Researcher: The target is a gamma-glutamylcyclotransferase family protein from Calditerrivibrio nitroreducens: MKGALDTVEETKEKIFVYGTLKKGKQFNYLLSKAKFIGDAETVERYSLYFDGIPYLVKSDEVSYVKGEVYDIDSEMLKMIDAFEDHPNYYVREKIKVKLTGGDILSVWAYFFPEKRGKLIETGEY

The starting design is a 64-residue minibinder: MERRFRSLSGEARAVLDEIVRRHEEENGGEPSEELQDLILEMATAVADDPNAFDPYFERLLAFA

Predicted starting complex, target first:
């Protein structure tokens, strides 16, 4: 039965969004075709800054950053990369996040290479 | 010859965010569907061809 979906795994990616792509934020509609997986928090501590938009920074392990996980295909990942101007502005990396239900996932997150703006001490935008 | 922006980095991102914020205020909390569609179209086009950025961003500036 060749109609089975055994070969679609290569195109699936997970993205963790913590800023303007979150539900209720101005660019969430770019994820309208994505499957919402759940609310999540980073397993490692990072730092979240704000200067007009939020910036996630690896150095200064300040807080567990809160956000959302979506399933996206490879075409949507390319579109989000273009929107984030990856890798010239944000640089995405795989990180671990913990869903509200306790599952830990490996997901893409967009980082900024240096501190910019004011620290959000809570890790939540 | 006065191309200010070549990509959605730095200053261009700040300009886009301001345009969107103003239109959210006008529409009661969300940008217009026309603006949303244009941004999605731009991001999709630039994903395939980075040189597509300038014409799309010029169209976005018309919303300012």
């Amino acid at each position: 039965m060749k109609g089975a979906l055994d070969t679609v795994e290569e195109t699936k990616e997970k993205i963790f969004v913590y800023g303007t792509l979150k539900k209720g934020k101005q660019f969430n509609y770019l994820l309208s075709k994505a499957k919402f997986i759940g609310d999540a928090e980073t397993v490692e501590r990072y730092s979240l800054y704000f200067d007009g938009i939020p910036y996630l920074v690896k150095s200064d392990e300040v807080s567990y950053v809160k956000g959302e996980v979506y399933d996206i295909d490879s075409e949507m990942l390319k579109m989000i990369d273009a929107f984030e101007d990856h890798p010239n502005y944000y640089v995405r990396e795989k990180i671990k996040v913990k869903l509200t239900g306790g599952d830990i996932l490996s997901v893409w997150a967009y980082f900024f290479p240096e501190k910019r703006g004011k620290l959000i001490e809570t890790g939540e935008y | 010859m006065e191309r200010r922006f070549r990509s959605l980095s730095g200053e261009a991102r700040a300009v886009l965010d301001e345009i969107v914020r103003r239109h959210e205020e006008e529409n009661g909390g969300e940008p217009s569907e026309e603006l949303q569609d244009l941004i999605l179209e731009m991001a999709t086009a630039v994903a395939d061809d980075p040189n597509a950025f300038d014409p799309y961003f010029e169209r976005l500036l018309a919303f300012a």

Where do they meet?

Modeller: Every structure and effect on binding here comes from computation, not experiment. The target offers a hydrophobic patch including Phe27, Tyr29, Leu30, Ile53, Met79 and Phe83, beside acidic Glu84 and Asp85. The binder covers it with two helices and the loop preceding the first.

Researcher: Binder Pro31, in the loop between the helices, grazes target Gln26. How does P31L alter the interaction?

Modeller: The predicted interaction is enhanced, and this variant becomes the baseline. Leu31 rests against target Gln26 and Phe27, probably helping by covering more nonpolar surface. Binder Glu24 gains a hydrogen bond to target Gln26, while binder Val20 loses contact with that residue and binder Ser9 loses its hold on target Asp85 and Tyr89.

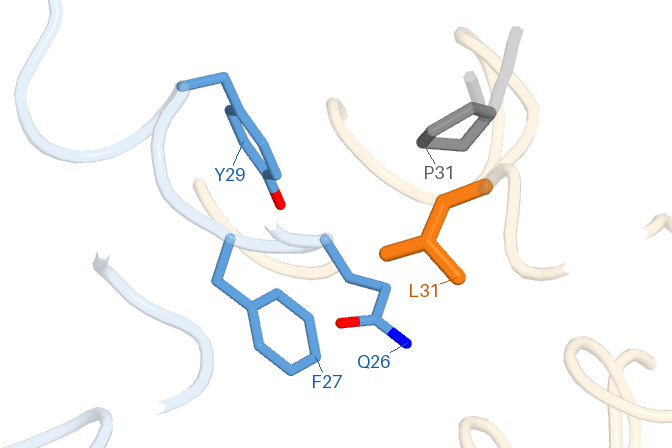
P31L is shown with the old side chain gray, the new one orange, and target Gln26, Phe27 and Tyr29 blue. Throughout, dashed lines are the polar contacts of just the one model drawn; the discussion ignores those that don't recur across predictions.

Researcher: Binder Asp17, in the first helix, lies against target Ile53. How does D17M affect the favourability of binding?

Modeller: It goes up sharply in the prediction, and the substitution is kept. Met17 reaches both Phe27 and Ile53 of the target, which likely suit a flexible, nonpolar chain better than a carboxylate that prefers water. Binder Arg13 gains a hydrogen bond to the backbone of target Glu84, though binder Glu24 loses its new bond.

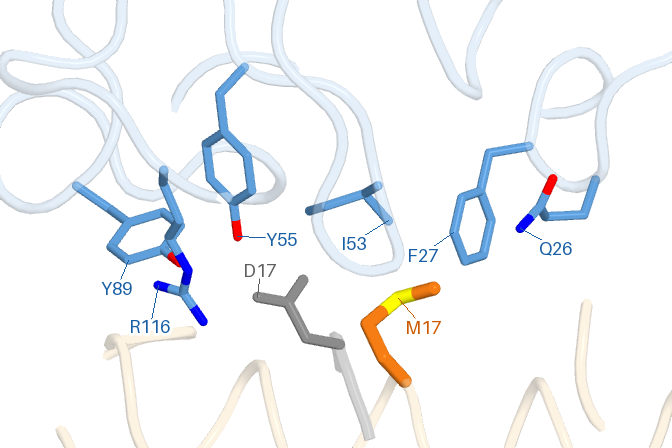
D17M is shown among target residues including Phe27 and Ile53.

Researcher: Binder Val15, in the same helix, makes no lasting target contact. Should we expect V15L to improve the binder?

Modeller: Yes, improvement is expected, and it joins the baseline. Leu15 makes no lasting contact either, so the contacts don't explain the gain. Leucine's greater preference for helices may contribute.

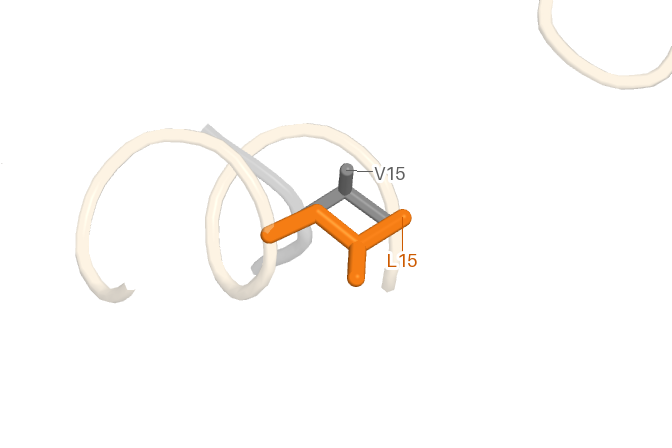
V15L is shown with no target residue near enough to draw.

Researcher: Binder Gly10, in the loop before the first helix, brushes target Tyr89. Does G10T help or hurt?

Modeller: It hurts predicted binding badly, so glycine stays. Thr10 has no consistent target contact, and binder Arg13 stops packing against target Glu84. Perhaps the loop needs a backbone shape that glycine adopts more easily.

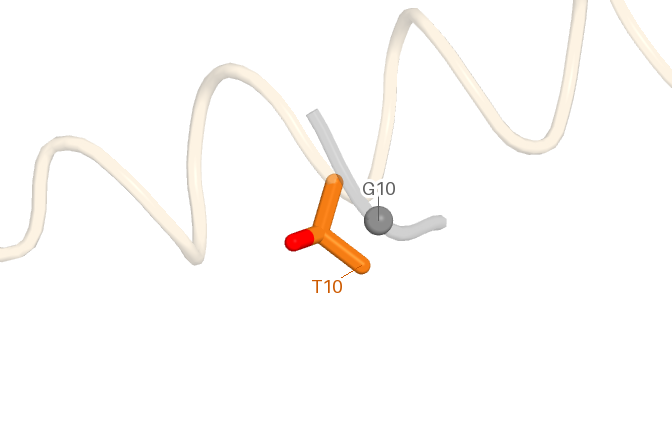
G10T is shown with no target residue in drawing range.

Researcher: Binder Ala14, in the first helix, has no regular partner on the target. What does A14E do to the interaction?

Modeller: The modelled interaction is diminished, and alanine is retained. Glu14 does form a salt bridge with target Arg116, but such a pair may not repay the cost of displacing water and restraining two flexible side chains.

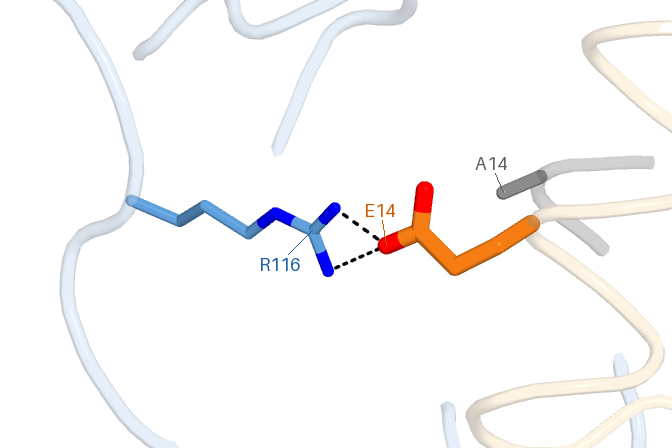
A14E is shown with target Arg116.

Researcher: Binder loop residue Arg6 also lacks a lasting target contact. How does R6K affect favourability?

Modeller: It is essentially unaffected in the prediction, and the baseline keeps arginine. Lys6 finds no partner either, and preserving the charge away from the interface probably changes little.

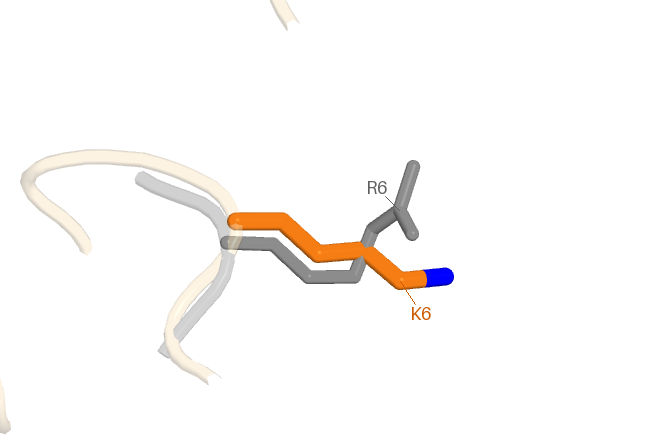
R6K is shown with no target residue close enough to include.

Researcher: Binder Arg13, in the first helix, lies against target Ile53, Glu84 and Tyr89, and hydrogen-bonds to the target backbone at Phe83 and Glu84. Would R13H be an improvement?

Modeller: No, expect a steep decline, so it is set aside. His13 keeps only the contact with target Tyr89. Histidine is shorter and usually neutral, so it likely cannot reach the backbone carbonyls that accept arginine's hydrogen bonds.

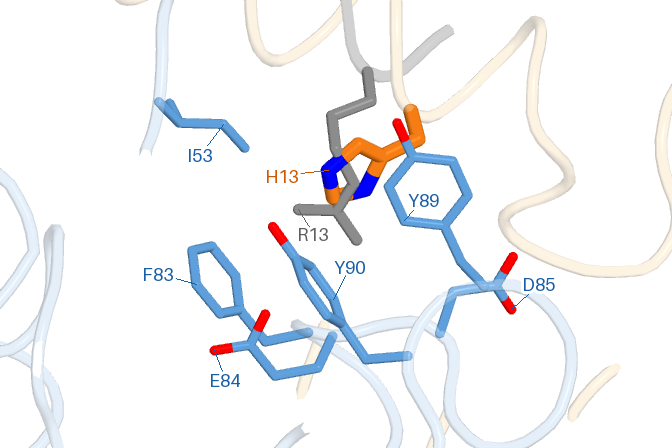
R13H is shown with target Ile53, Phe83, Glu84, Asp85, Tyr89 and Tyr90.

Researcher: Binder Thr44, in the second helix, only skims target Met79. Does T44L hurt or help?

Modeller: It is predicted to hurt greatly, and threonine stays. Leu44 settles against target Met79, but binder Leu8 loses target Phe83, and binder Arg13 loses its bond to the target's Glu84 backbone. Extra bulk here may disturb the fit elsewhere.

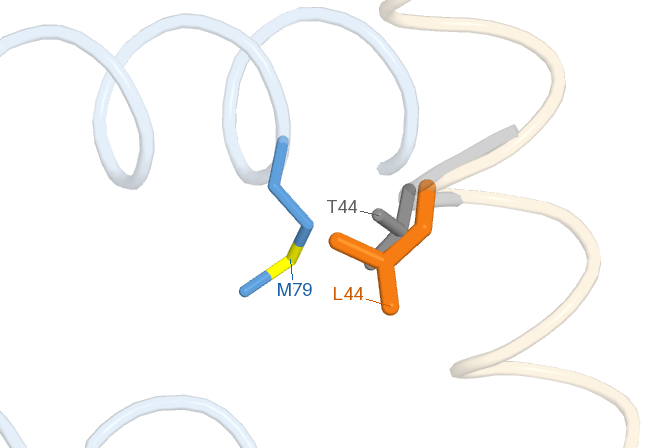
T44L is shown with target Met79.

Researcher: Binder Ser9, in the loop, now lightly touches target Asp85 and Tyr89. How does S9L alter the interaction?

Modeller: The computed interaction is greatly diminished, leaving the baseline unchanged. Leu9 presses against target Phe83 and Glu84, while binder Arg13 loses both its packing and its backbone bond at target Glu84. Leucine may be crowding the arginine.

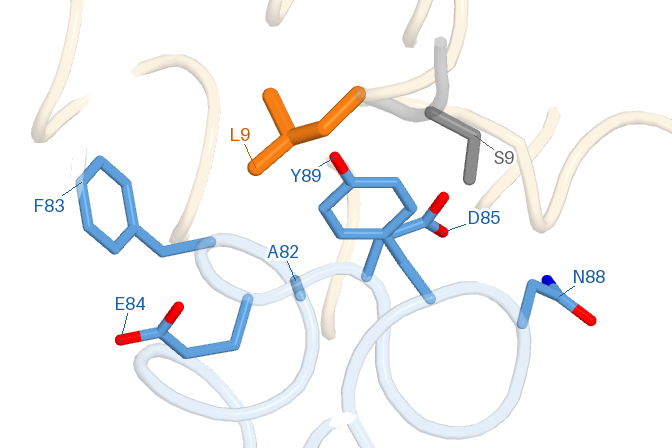
S9L is shown among target residues including Phe83, Glu84, Asp85 and Tyr89.

Researcher: Next door, binder Leu8 sits against target Phe83. What happens to favourability with L8V?

Modeller: It is predicted to fall a long way, so leucine remains. Val8 holds no target contact, and binder Ser7 loses its hydrogen bond to target Asp85. Valine is probably too short to reach the aromatic ring and steady the loop.

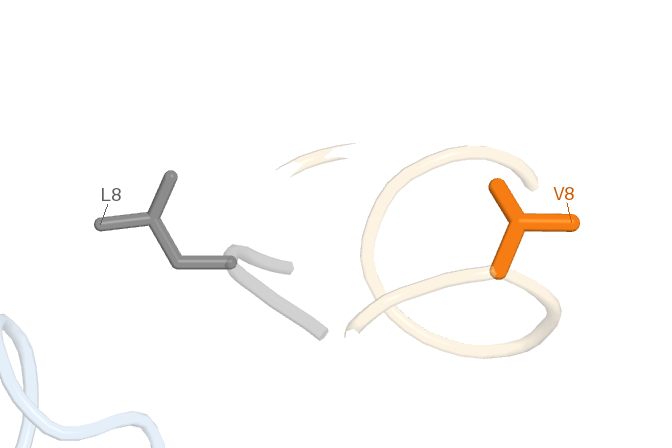
L8V is shown with the old binder laid onto the new pose and no target residue near enough to draw.

Researcher: In the current baseline, binder Leu31 just brushes target Gln26, Phe27 and Tyr29. Should L31N improve things?

Modeller: No, expect a large decline, and leucine is kept. Asn31 hydrogen-bonds to the target's Gln26 backbone. Binder Arg13 and Asp48 gain salt bridges to target Glu84 and Lys78 respectively, and binder Ile39 meets target Phe27. These gains don't explain the result, though a polar amide may be a poor match for the aromatic surroundings.

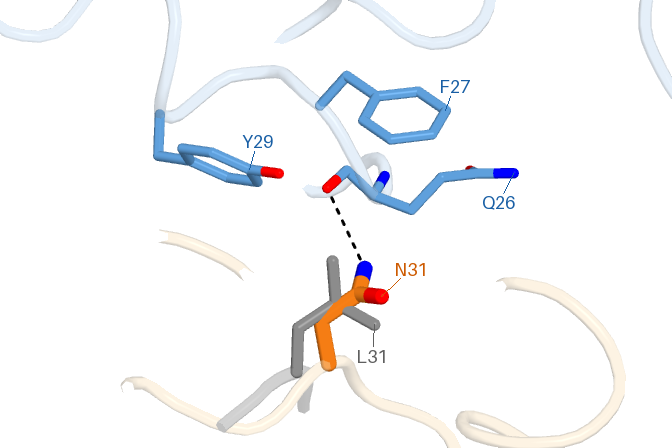
L31N is shown with target Gln26, Phe27 and Tyr29.

Researcher: Back at binder Arg13, with its bonds to the target backbone and its contacts with target Ile53, Glu84 and Tyr89, does R13N help or hurt?

Modeller: It hurts severely in the prediction, so arginine stays. Like histidine, Asn13 retains only target Tyr89. Both can donate hydrogen bonds, which suggests that arginine's reach, and possibly its charge, is what matters.

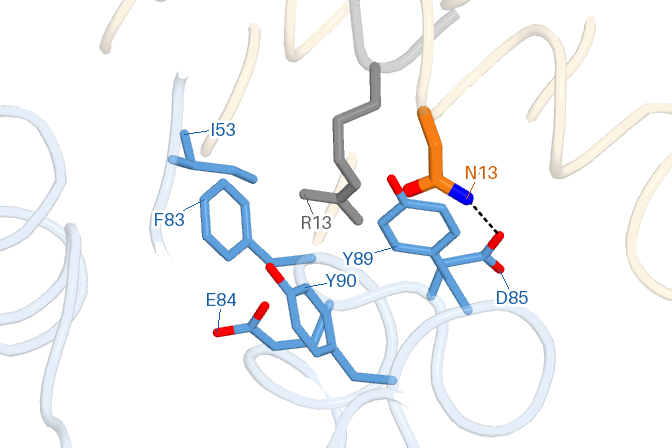
R13N is shown with target Ile53, Phe83, Glu84, Asp85, Tyr89 and Tyr90.

Researcher: How does L8F, replacing the binder leucine that rests on target Phe83, change the interaction?

Modeller: The predicted interaction is diminished, and the variant is dropped. Phe8 contacts target Ala82 as well as Phe83, but binder Arg13 loses its packing and backbone bond at target Glu84. Taken with valine, this suggests that leucine is long enough to reach without unsettling its neighbours.

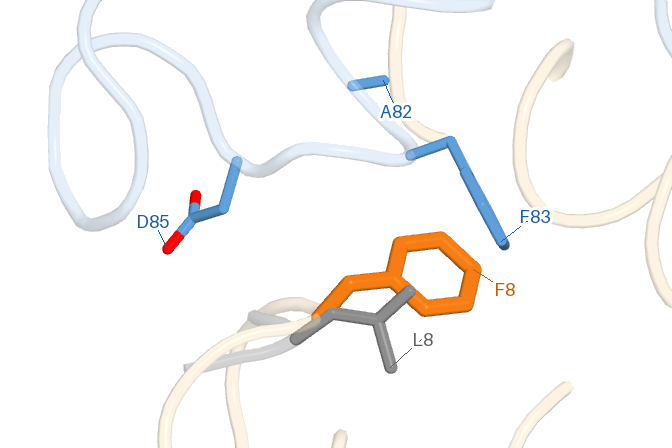
L8F is shown with target Ala82, Phe83 and Asp85.

Researcher: S9Q puts a longer polar chain where binder Ser9 grazes target Asp85 and Tyr89. How is favourability affected?

Modeller: Computed favourability drops steeply, so serine stays. Gln9 only skims target Asp85. Binder Arg13 trades its bond to the target's Glu84 backbone for a salt bridge with that residue. As with leucine, the added size may be the trouble.

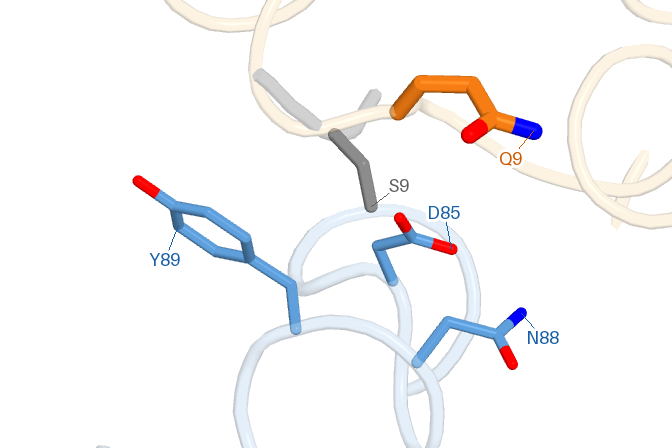
S9Q is shown with target Asp85, Asn88 and Tyr89.

Researcher: Binder Val20, in the first helix, leans on target Phe27. Should we expect an improvement from V20Q?

Modeller: No, a large decline is expected, and valine is retained. Gln20 still touches target Phe27, but the binder shifts position. Binder Ala47 gains target Met79, while binder Leu8, Arg13 and Met17 lose their respective links to target Phe83, the Glu84 backbone and Phe27. A longer, polar chain probably fits this hydrophobic spot poorly.

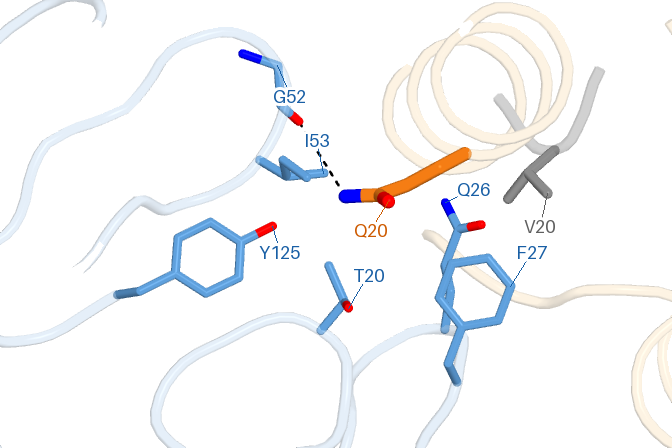
V20Q is shown among target residues including Gln26, Phe27 and Ile53.

Researcher: S9T adds a methyl group to binder Ser9, at its glancing contact with target Asp85 and Tyr89. Does it help or hurt?

Modeller: It hurts predicted binding greatly and is not kept. Thr9 packs against target Asp85 with no contacts lost elsewhere, so the contacts leave the decline unexplained. Since leucine, glutamine and threonine all fare badly, the loop may need something as small as serine.

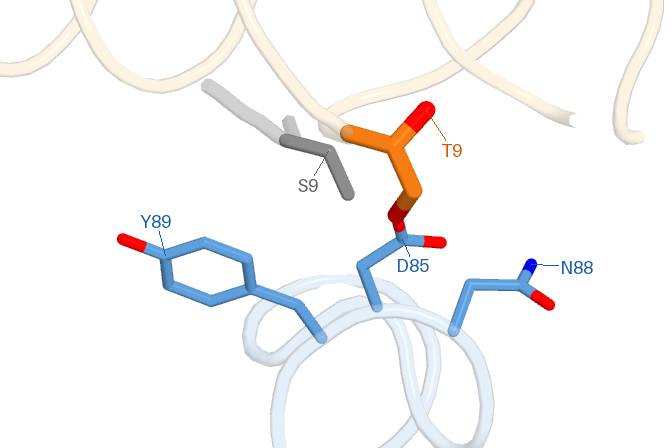
S9T is shown with target Asp85, Asn88 and Tyr89.

Researcher: Which design comes out best overall?

Modeller: P31L/D17M/V15L, which has a confidently modelled interface and is predicted to bind far better than the start: MERRFRSLSGEARALLMEIVRRHEEENGGELSEELQDLILEMATAVADDPNAFDPYFERLLAFA

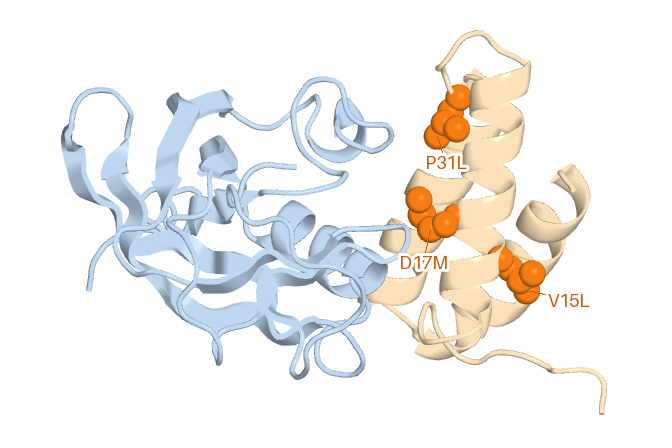
The whole final complex is shown with the target pale blue, the binder pale orange and the P31L/D17M/V15L side chains as orange spheres.

Researcher: So what does this target want from a binder?

Modeller: The predictions favour nonpolar side chains around target Phe27 and Ile53: methionine at binder position 17, compact valine at 20 and leucine at 31. They favour a long arginine at 13, bonding to the target backbone at Phe83 and Glu84, and leucine at 15, off the interface.

In the binder's early loop, the favoured design has Ser7 bonding to target Asp85, Leu8 against target Phe83, and small residues at 9 and 10. Along the second helix, binder Gln36 engages target Tyr29, while nonpolar Ile39, Leu40, Ala43, Val46 and Ala47 cover target Leu30, Lys78, Met79, Ala82 and Phe83, though no variant tests those binder positions.

The predictions argue against shortening binder Arg13, resizing Leu8, adding bulk at 9, 10 or 44, and placing polar amides at 20 or 31 or glutamate at 14. An extra contact is no guarantee of better predicted binding, especially when it costs the binder those made by Leu8 or Arg13.